# Reshaping a nanobody against a pRiA4b ORF-3-like protein

The surface covered by our nanobody combined strands, helices and loops, with hydrophobic side chains lying among acidic ones. It belonged to the plasmid pRiA4b ORF-3-like protein of Acholeplasma hippikon, possibly a single domain of it.

Target sequence: MNFRLKIEMNNVEEIYPKGLYFVAILPVNITFLQLHKVIMACTNYQDYHQWDFNFNNEFEVKEINKFDLEMRENPFRPGTKFPDLLEAKDTVIKDFFTIMDRFIWISNISGTIQLY

Starting nanobody: QVQLQESGGGLVQPGGSLRLSCAASGSISHYLRMGWYRQAPGKQREQVATIYVSDRTTYADSVKGRFTISRDNAKNTVYLQMNSLKPEDTAVYYCNAKRITYSRKFEESWGQGTQVTVSS

Predicted structure:
């Protein structure tokens, strides 16, 4: 079973004046790490930037690092609310896309992904 | 709305153990996060243990090493194993779950709570 996803890039008008998007047909059980790799391959961006998939600032799916955990335990500003944090290599896209049809992924090149 | 039903609370002596269960009335495949919170009299509700759909877990510092959260997807149930109980663990324990709704919003569900009392 596959999802058909529209992957739309933000802030690319200097290179692509009419915008840039991709349509990808992907198995529903791939991980968010694998989805990230697909996006990097489609966009030809180098895969060394920090990235995450953000769902209405309620969930963040990323490669979790020590700083993420430390900031939640001891935030710079007390009382800061953080999204719930999920490990990208362990989270399959069907867990979000079966119900939700749009979210924002963020790297140095932000974009949106939706069922198409 | 999915209902959450806690069980397994009770009265126990210090150093004892209890296992709490939280049964969901529907599939937990829509729940991205489930967990346990507790509220002692006169205190704010606090996070105790959380399990995510990825099986990542987090614990409050006060329970690390003593409490273990786990889940059984086939039974739609989340467990909290509480060992080495202390009087300060006395509270009402609430099951909590968070999911994405069809309208692209997040919804939190709470159980009614189960009392845990640790006393001589």
């Amino acid at each position: 079973m596959n999802f058909r996803l529209k992957i739309e890039m933000n802030n690319v008008e200097e290179i692509y004046p009419k915008g840039l998007y991709f349509v990808a047909i992907l198995p529903v059980n791939i991980t968010f790490l694998q989805l990230h790799k697909v996006i990097m391959a489609c966009t030809n961006y180098q895969d060394y930037h920090q990235w995450d998939f953000n769902f209405n600032n309620e969930f963040e799916v990323k490669e979790i690092n020590k700083f993420d955990l430390e900031m939640r335990e001891n935030p710079f500003r007390p009382g800061t609310k953080f999204p719930d944090l999920l490990e990208a290599k362990d989270t399959v896209i069907k867990d979000f896309f079966t119900i939700m049809d749009r979210f924002i992924w963020i790297s140095n090149i932000s974009g949106t992904i939706q069922l198409y | 709305q999915v209902q959450l039903q806690e069980s397994g609370g009770g009265l126990v002596q210090p150093g004892g153990s209890l296992r709490l269960s939280c049964a969901a009335s529907g599939s937990i495949s829509h729940y991205l996060r489930m967990g346990w919170y507790r509220q002692a009299p006169g205190k704010q509700r606090e996070q105790v243990a959380t399990i995510y759909v990825s099986d990542r877990t987090t614990y409050a510092d006060s329970v690390k090493g003593r409490f273990t959260i786990s889940r059984d997807n086939a039974k739609n149930t989340v467990y909290l194993q509480m060992n080495s109980l202390k009087p300060e663990d006395t509270a009402v324990y609430y099951c909590n779950a968070k999911r994405i709704t069809y309208s692209r919003k997040f919804e939190e569900s709470w159980g009614q709570g189960t009392q845990v009392t640790v006393s001589s």

Every structure and outcome here came from computation, not experiment. Numbering runs sequentially along each chain, without an antibody scheme.

At the start, all three binding loops, CDR1 to CDR3, reached the target, surrounding its Phe59 and Asp84. Each round made substitutions in the best design so far and was compared with it.

## Round 1: Phe106Asn

Phe106Asn, in CDR3, was predicted to weaken binding, and we kept the starting design. The ring had rested against the target's Phe55, Asn56, Glu58 and Phe59. A small polar amide may have suited that patch poorly, but the variant could not be placed reliably.

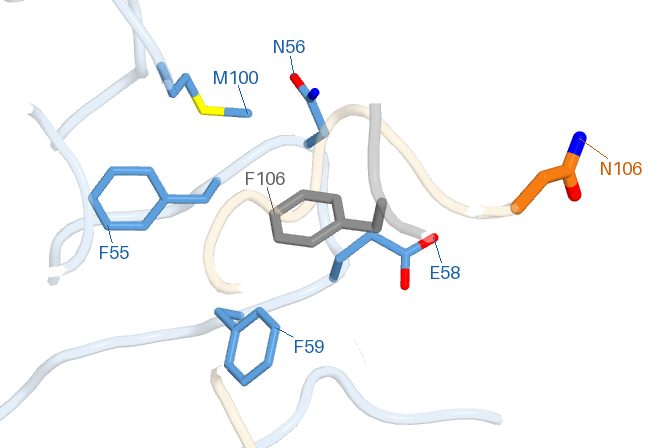
Phe106Asn laid onto the earlier pose, with the old side chain gray, the new one orange, and target Phe55, Asn56, Glu58 and Phe59 blue. Dashes in these pictures mark polar contacts in a single prediction; a bond that most other predictions lack is treated as absent in the text.

## Round 2: Lys98Tyr and Arg104His

Together, Lys98Tyr and Arg104His in CDR3 came out behind in the prediction and were dropped. Lys98 had formed salt bridges with the target's Glu58 and Asp84, and Arg104 with its Asp101. Removing both charges may have been costly, though no dependable pose emerged to show it.

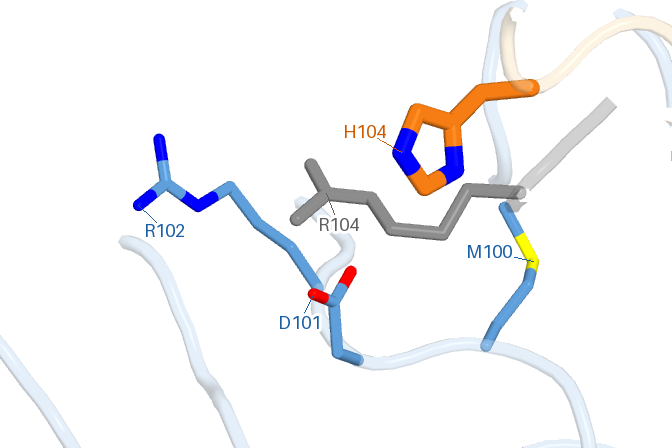
Arg104His beside target Met100, Asp101 and Arg102.

## Round 3: Arg56Gln and Arg104Gly

With Arg56Gln in CDR2 and Arg104Gly in CDR3, the modelled interaction got stronger, and both were carried forward. Arg56 had touched the target's Ile64 and hydrogen-bonded to its Leu85 backbone. Glutamine, whose amide can both donate and accept, bonded to the target backbone at Leu85 and Glu87 and leaned on Leu86.

Gly104 only grazed the target's Ile99, giving up arginine's Met100 contact and Asp101 salt bridge. That bridge was evidently dispensable, though neither substitution could be credited alone.

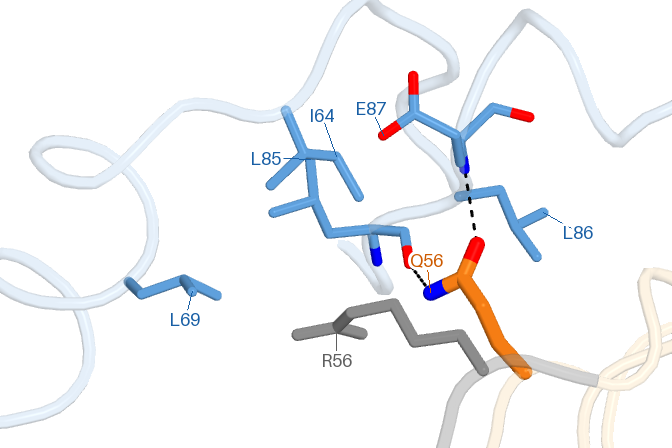
Arg56Gln with target Ile64, Leu85, Leu86 and Glu87.

## Round 4: Arg33Gln and Gly104Phe

Arg33Gln in CDR1, paired with Gly104Phe, was expected to hurt badly, so we kept neither. Glutamine could not reproduce Arg33's salt bridge to the target's Asp84, while phenylalanine added bulk where glycine had hardly met the target. The placement became uncertain, and either could have been responsible.

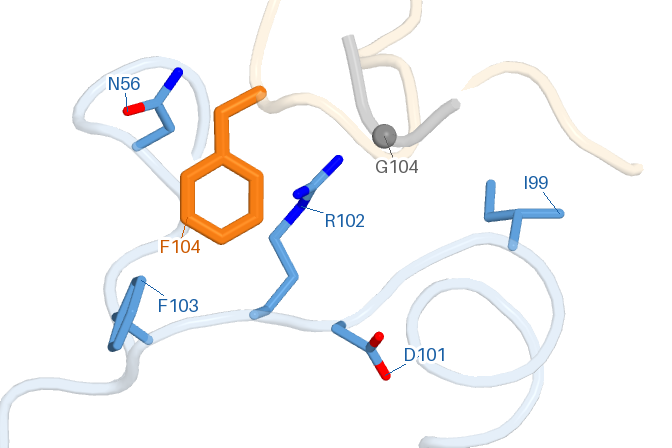
Gly104Phe laid onto the earlier pose, near target Asn56, Ile99 and Asp101.

## Round 5: Lys105Gln

Lys105Gln left predicted binding about the same and was not adopted. Neither side chain at this CDR3 position made lasting contact with the target, which probably explained why the charge mattered so little.

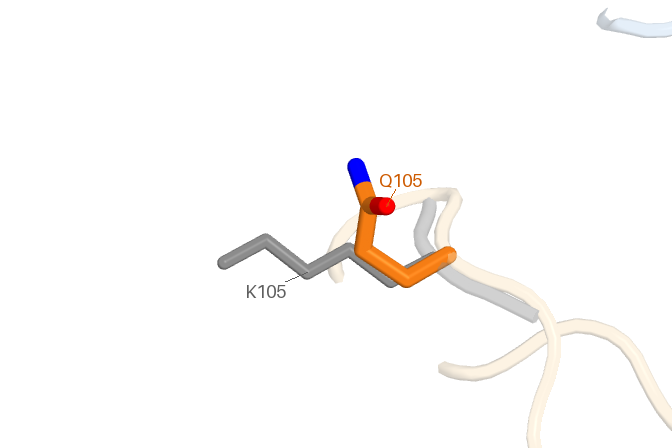
Lys105Gln, with no target residue close enough to draw.

## Round 6: Gln56Tyr and Ile100Leu

Combining Gln56Tyr with Ile100Leu in CDR3 was predicted to destabilize the complex severely, and the pair was discarded. Tyrosine removed the amide that had bonded to the target backbone, and leucine reshaped a side chain that had touched the target's Ile99 and Met100. Without a trustworthy pose, the lost hydrogen bonds remained only a suspect.

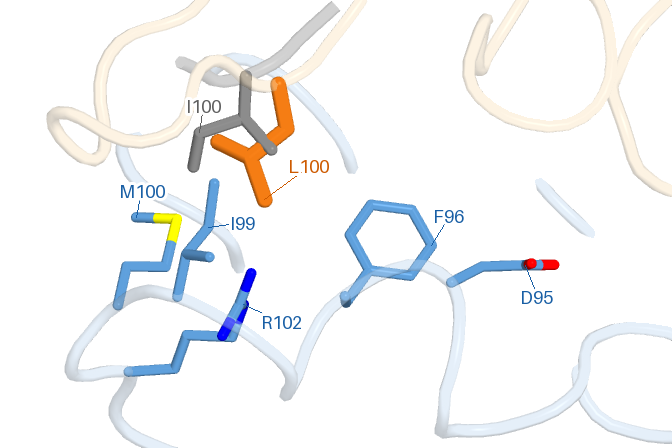
Ile100Leu near target Phe96, Ile99 and Met100.

## Round 7: Ser54Asn

Ser54Asn, in CDR2, was predicted to strengthen binding greatly and gave us a new best design so far. Serine had lain against the target's Asp90. Asparagine kept that contact and added a hydrogen bond to the neighboring Thr91. Because this substitution came alone, the gain was its own, probably because the longer polar side chain could reach another partner in that loop.

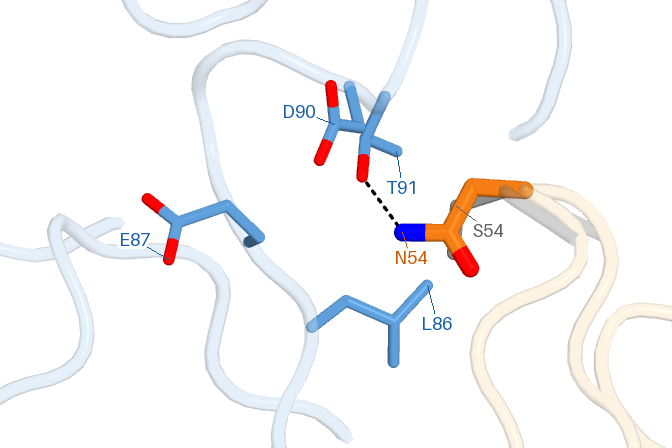
Ser54Asn with target Leu86, Asp90 and Thr91.

## Round 8: Leu32Tyr and Tyr52Leu

Leu32Tyr in CDR1 and Tyr52Leu in CDR2 came out far behind in the prediction, and we dropped them. Leu32 had nestled against the target's Phe59, Asp95 and Phe96. Tyr52 had touched its Phe59, Asp84 and Leu86, hydrogen-bonding to Asp84. Leucine's side chain could not make that bond, a plausible cost, although the variant's position was unresolved.

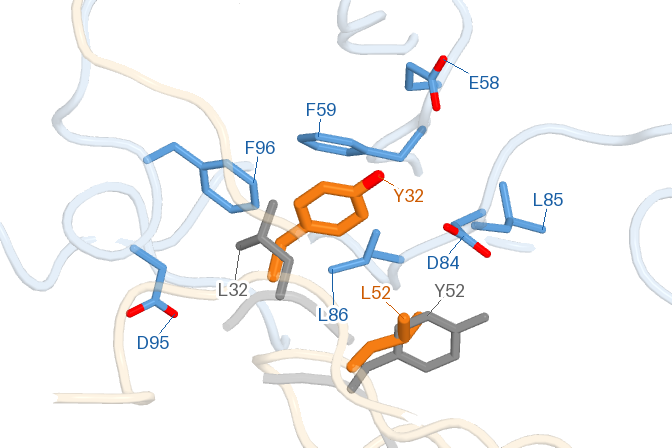
Leu32Tyr and Tyr52Leu with target Phe59, Asp84, Leu86 and Phe96.

## Round 9: Tyr52Arg and Thr101Asp

The modelled interaction got much weaker with Tyr52Arg and, in CDR3, Thr101Asp, so neither stayed. Arg52 formed a salt bridge with the target's Asp84, bonded to its Leu85 backbone and kept the Leu86 contact, but lost Phe59. Binder position 101 went from brushing the target's Ile99 to brushing its Thr98.

These contacts did not readily explain so large a drop. Losing the ring may have mattered, as may adding negative charge near an acidic surface.

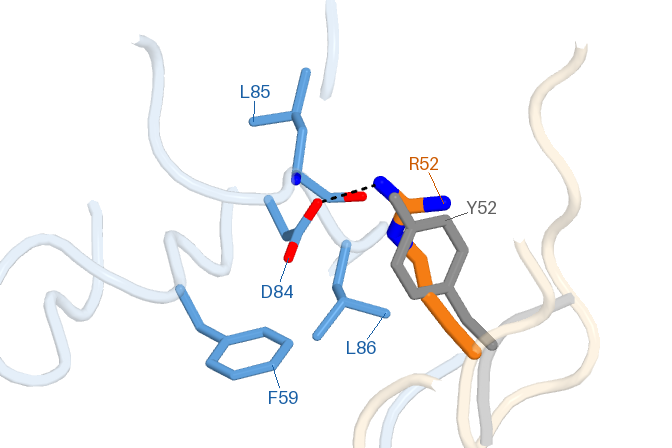
Tyr52Arg with target Phe59, Asp84, Leu85 and Leu86.

## Round 10: Leu32Met and Lys98Arg

Leu32Met with Lys98Arg was expected to hurt and was set aside. Met32 kept the target's Phe59 and Phe96 but traded Asp95 for Ile99. Arg98 preserved the salt bridge to the target's Glu58 yet lost Phe59. Elsewhere, the binder's Asn54 and Phe106 lost touch with the target's Asp90 and Phe55, respectively. Even conservative substitutions seemed able to disturb the wider fit.

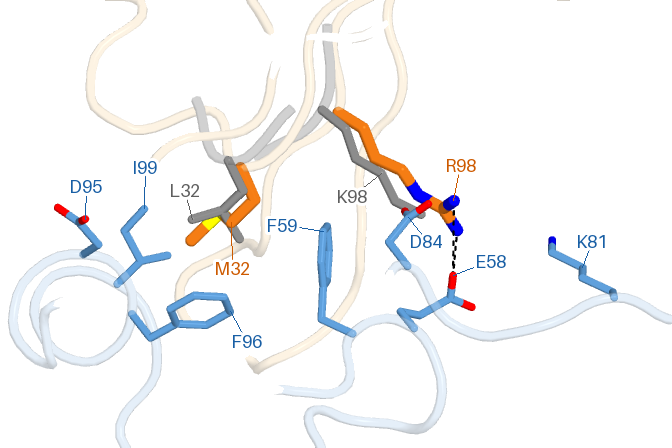
Leu32Met and Lys98Arg with target Glu58, Phe59, Phe96 and Ile99.

## Round 11: Leu32Trp

Leu32Trp came out about level in the prediction, so leucine stayed. Tryptophan retained the target's Phe59 and Phe96, lost Asp95 and reached Glu58 and Asp84. The binder's Val53 gained contact with target Phe96, and its Ile100 with Phe59, while its Arg33, Tyr52 and Lys98 all lost Phe59. The larger ring apparently redistributed the packing without improving it.

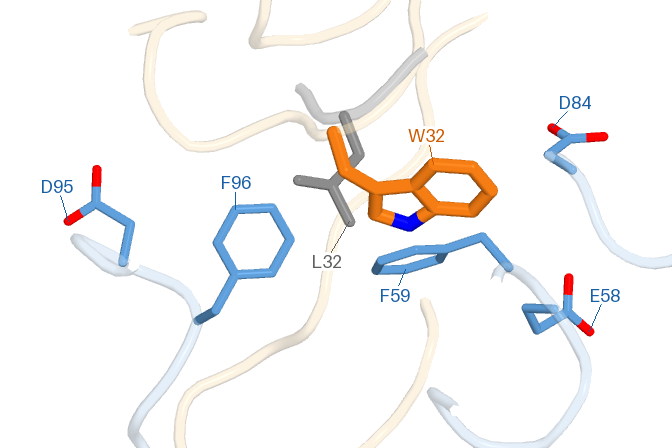
Leu32Trp with target Glu58, Phe59, Asp84 and Phe96.

## Round 12: Arg33Trp and Phe106Leu

Arg33Trp and Phe106Leu were together predicted to weaken binding sharply, and we kept neither. The first removed the salt bridge to the target's Asp84, and the second removed the ring lying along target residues Phe55 to Phe59. No credible arrangement emerged, but as in round 4, losing Arg33 accompanied a large setback.

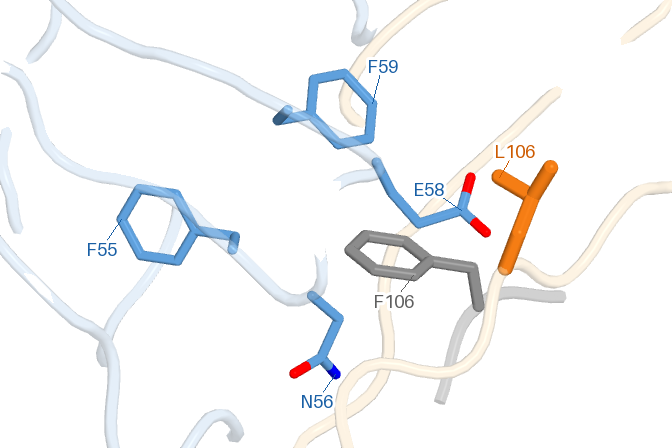
Phe106Leu laid onto the earlier pose, beside target Phe55, Asn56, Glu58 and Phe59.

## Round 13: Leu32Val and Asn54Ser

Leu32Val plus Asn54Ser fell far behind in the prediction and was discarded. Serine undid round 7, presumably forfeiting the bond to the target's Thr91, which could account for much of the loss. The shorter valine may also have struggled to reach the target's Phe59 and Phe96, but the pose was too uncertain to tell.

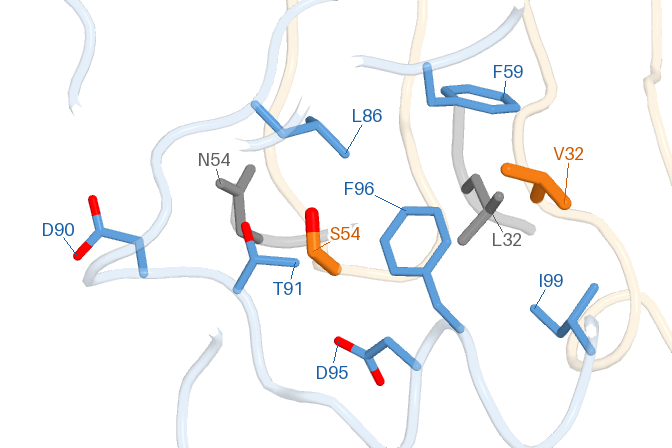
Leu32Val and Asn54Ser with target Phe59, Asp90, Thr91 and Phe96.

## Round 14: Tyr52Trp

On its own, Tyr52Trp was predicted to destabilize the complex greatly, and tyrosine remained. The model found no reliable placement. Tryptophan is bulkier and lacks the hydroxyl, so the site formed by the target's Phe59, Asp84 and Leu86 seemed to require more than just an aromatic ring.

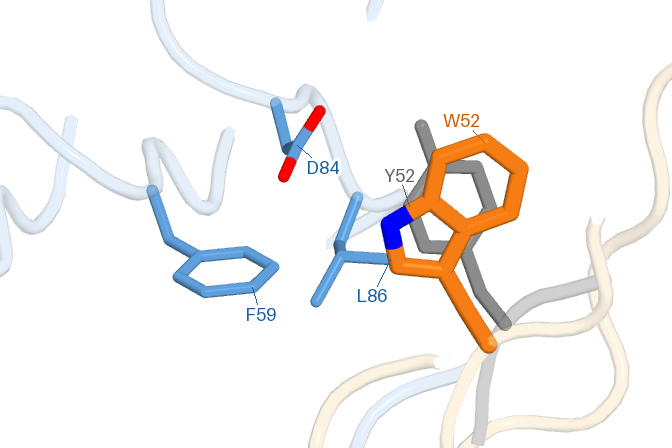
Tyr52Trp with target Phe59, Asp84 and Leu86.

## Round 15: Tyr52Pro and Val53His

Tyr52Pro with Val53His made the modelled interaction far weaker and was not retained. Proline removed both ring and hydroxyl and may have distorted CDR2, while histidine added bulk where valine had met the target's Asp95. With no settled pose, their effects could not be examined.

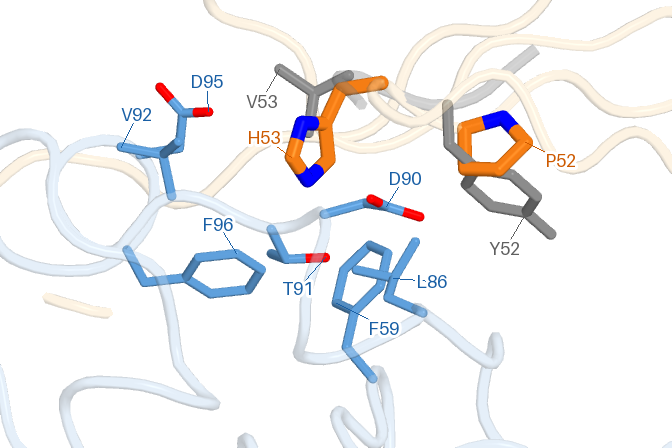
Tyr52Pro and Val53His with target Phe59, Leu86, Asp95 and Phe96.

## Round 16: Ile100Leu and Phe106Pro

Ile100Leu with Phe106Pro was expected to help, and both were kept. Ile100 had touched the target's Phe96, Ile99 and Met100, whereas leucine turned to its Glu58 and Phe59. Pro106 retained only Glu58 from phenylalanine's target contacts, and the binder's Tyr52 lost target Phe59.

Proline may have reshaped CDR3, letting leucine occupy space the ring had vacated. Leu100 had also appeared in round 6, so its effect, or the outcome around it, apparently depended on the accompanying substitution.

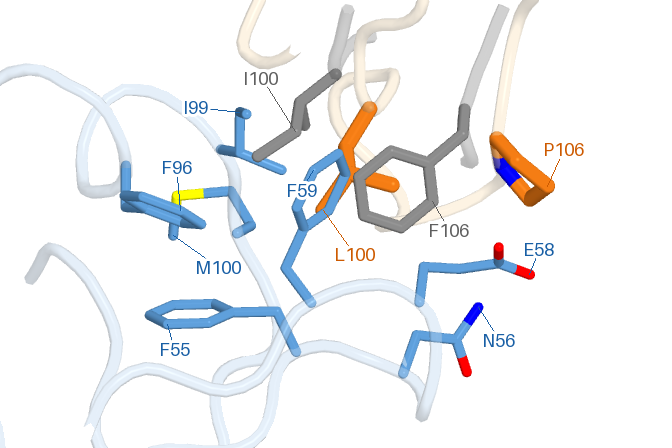
Ile100Leu and Phe106Pro with target Phe55, Glu58, Phe59 and Met100.

## What this target wanted

The round 16 design was the best overall, carrying Ser54Asn, Arg56Gln, Ile100Leu, Arg104Gly and Phe106Pro. It came out far ahead of the start in the prediction, with a moderately confident interface.

Final nanobody: QVQLQESGGGLVQPGGSLRLSCAASGSISHYLRMGWYRQAPGKQREQVATIYVNDQTTYADSVKGRFTISRDNAKNTVYLQMNSLKPEDTAVYYCNAKRLTYSGKPEESWGQGTQVTVSS

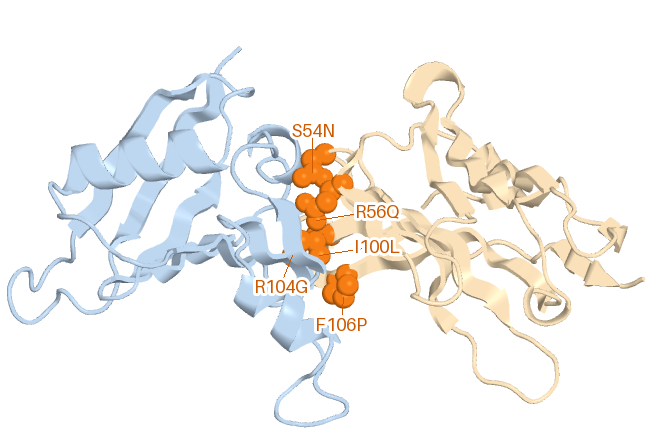
The final complex, with the target pale blue, the binder pale orange and the changed side chains as orange spheres.

The predictions favored hydrophobic cover for the target's Phe59 and Phe96, supplied by the binder's Leu32, with Leu100 also meeting Phe59. Tryptophan was tolerated at binder position 32. They favored positive charge beside the target's acids, with binder Arg33 pairing with Asp84 and Lys98 with Glu58 and Asp84, although these positions were only varied alongside others.

In CDR2, the preference was for tyrosine at 52, bonding to the target's Asp84, and for neutral amides: Asn54 for the target's Thr91, and Gln56 for its Leu85 and Glu87 backbone. In CDR3, compact residues could serve, with Gly104 bonding through its backbone to the target's Asn56 and Pro106 working in combination with Leu100.

Above all, the predictions argued against replacing the binder's Tyr52, shortening Asn54 to serine, or stripping the charges from Arg33 and Lys98. An added salt bridge or a larger side chain was no guarantee of stronger predicted binding.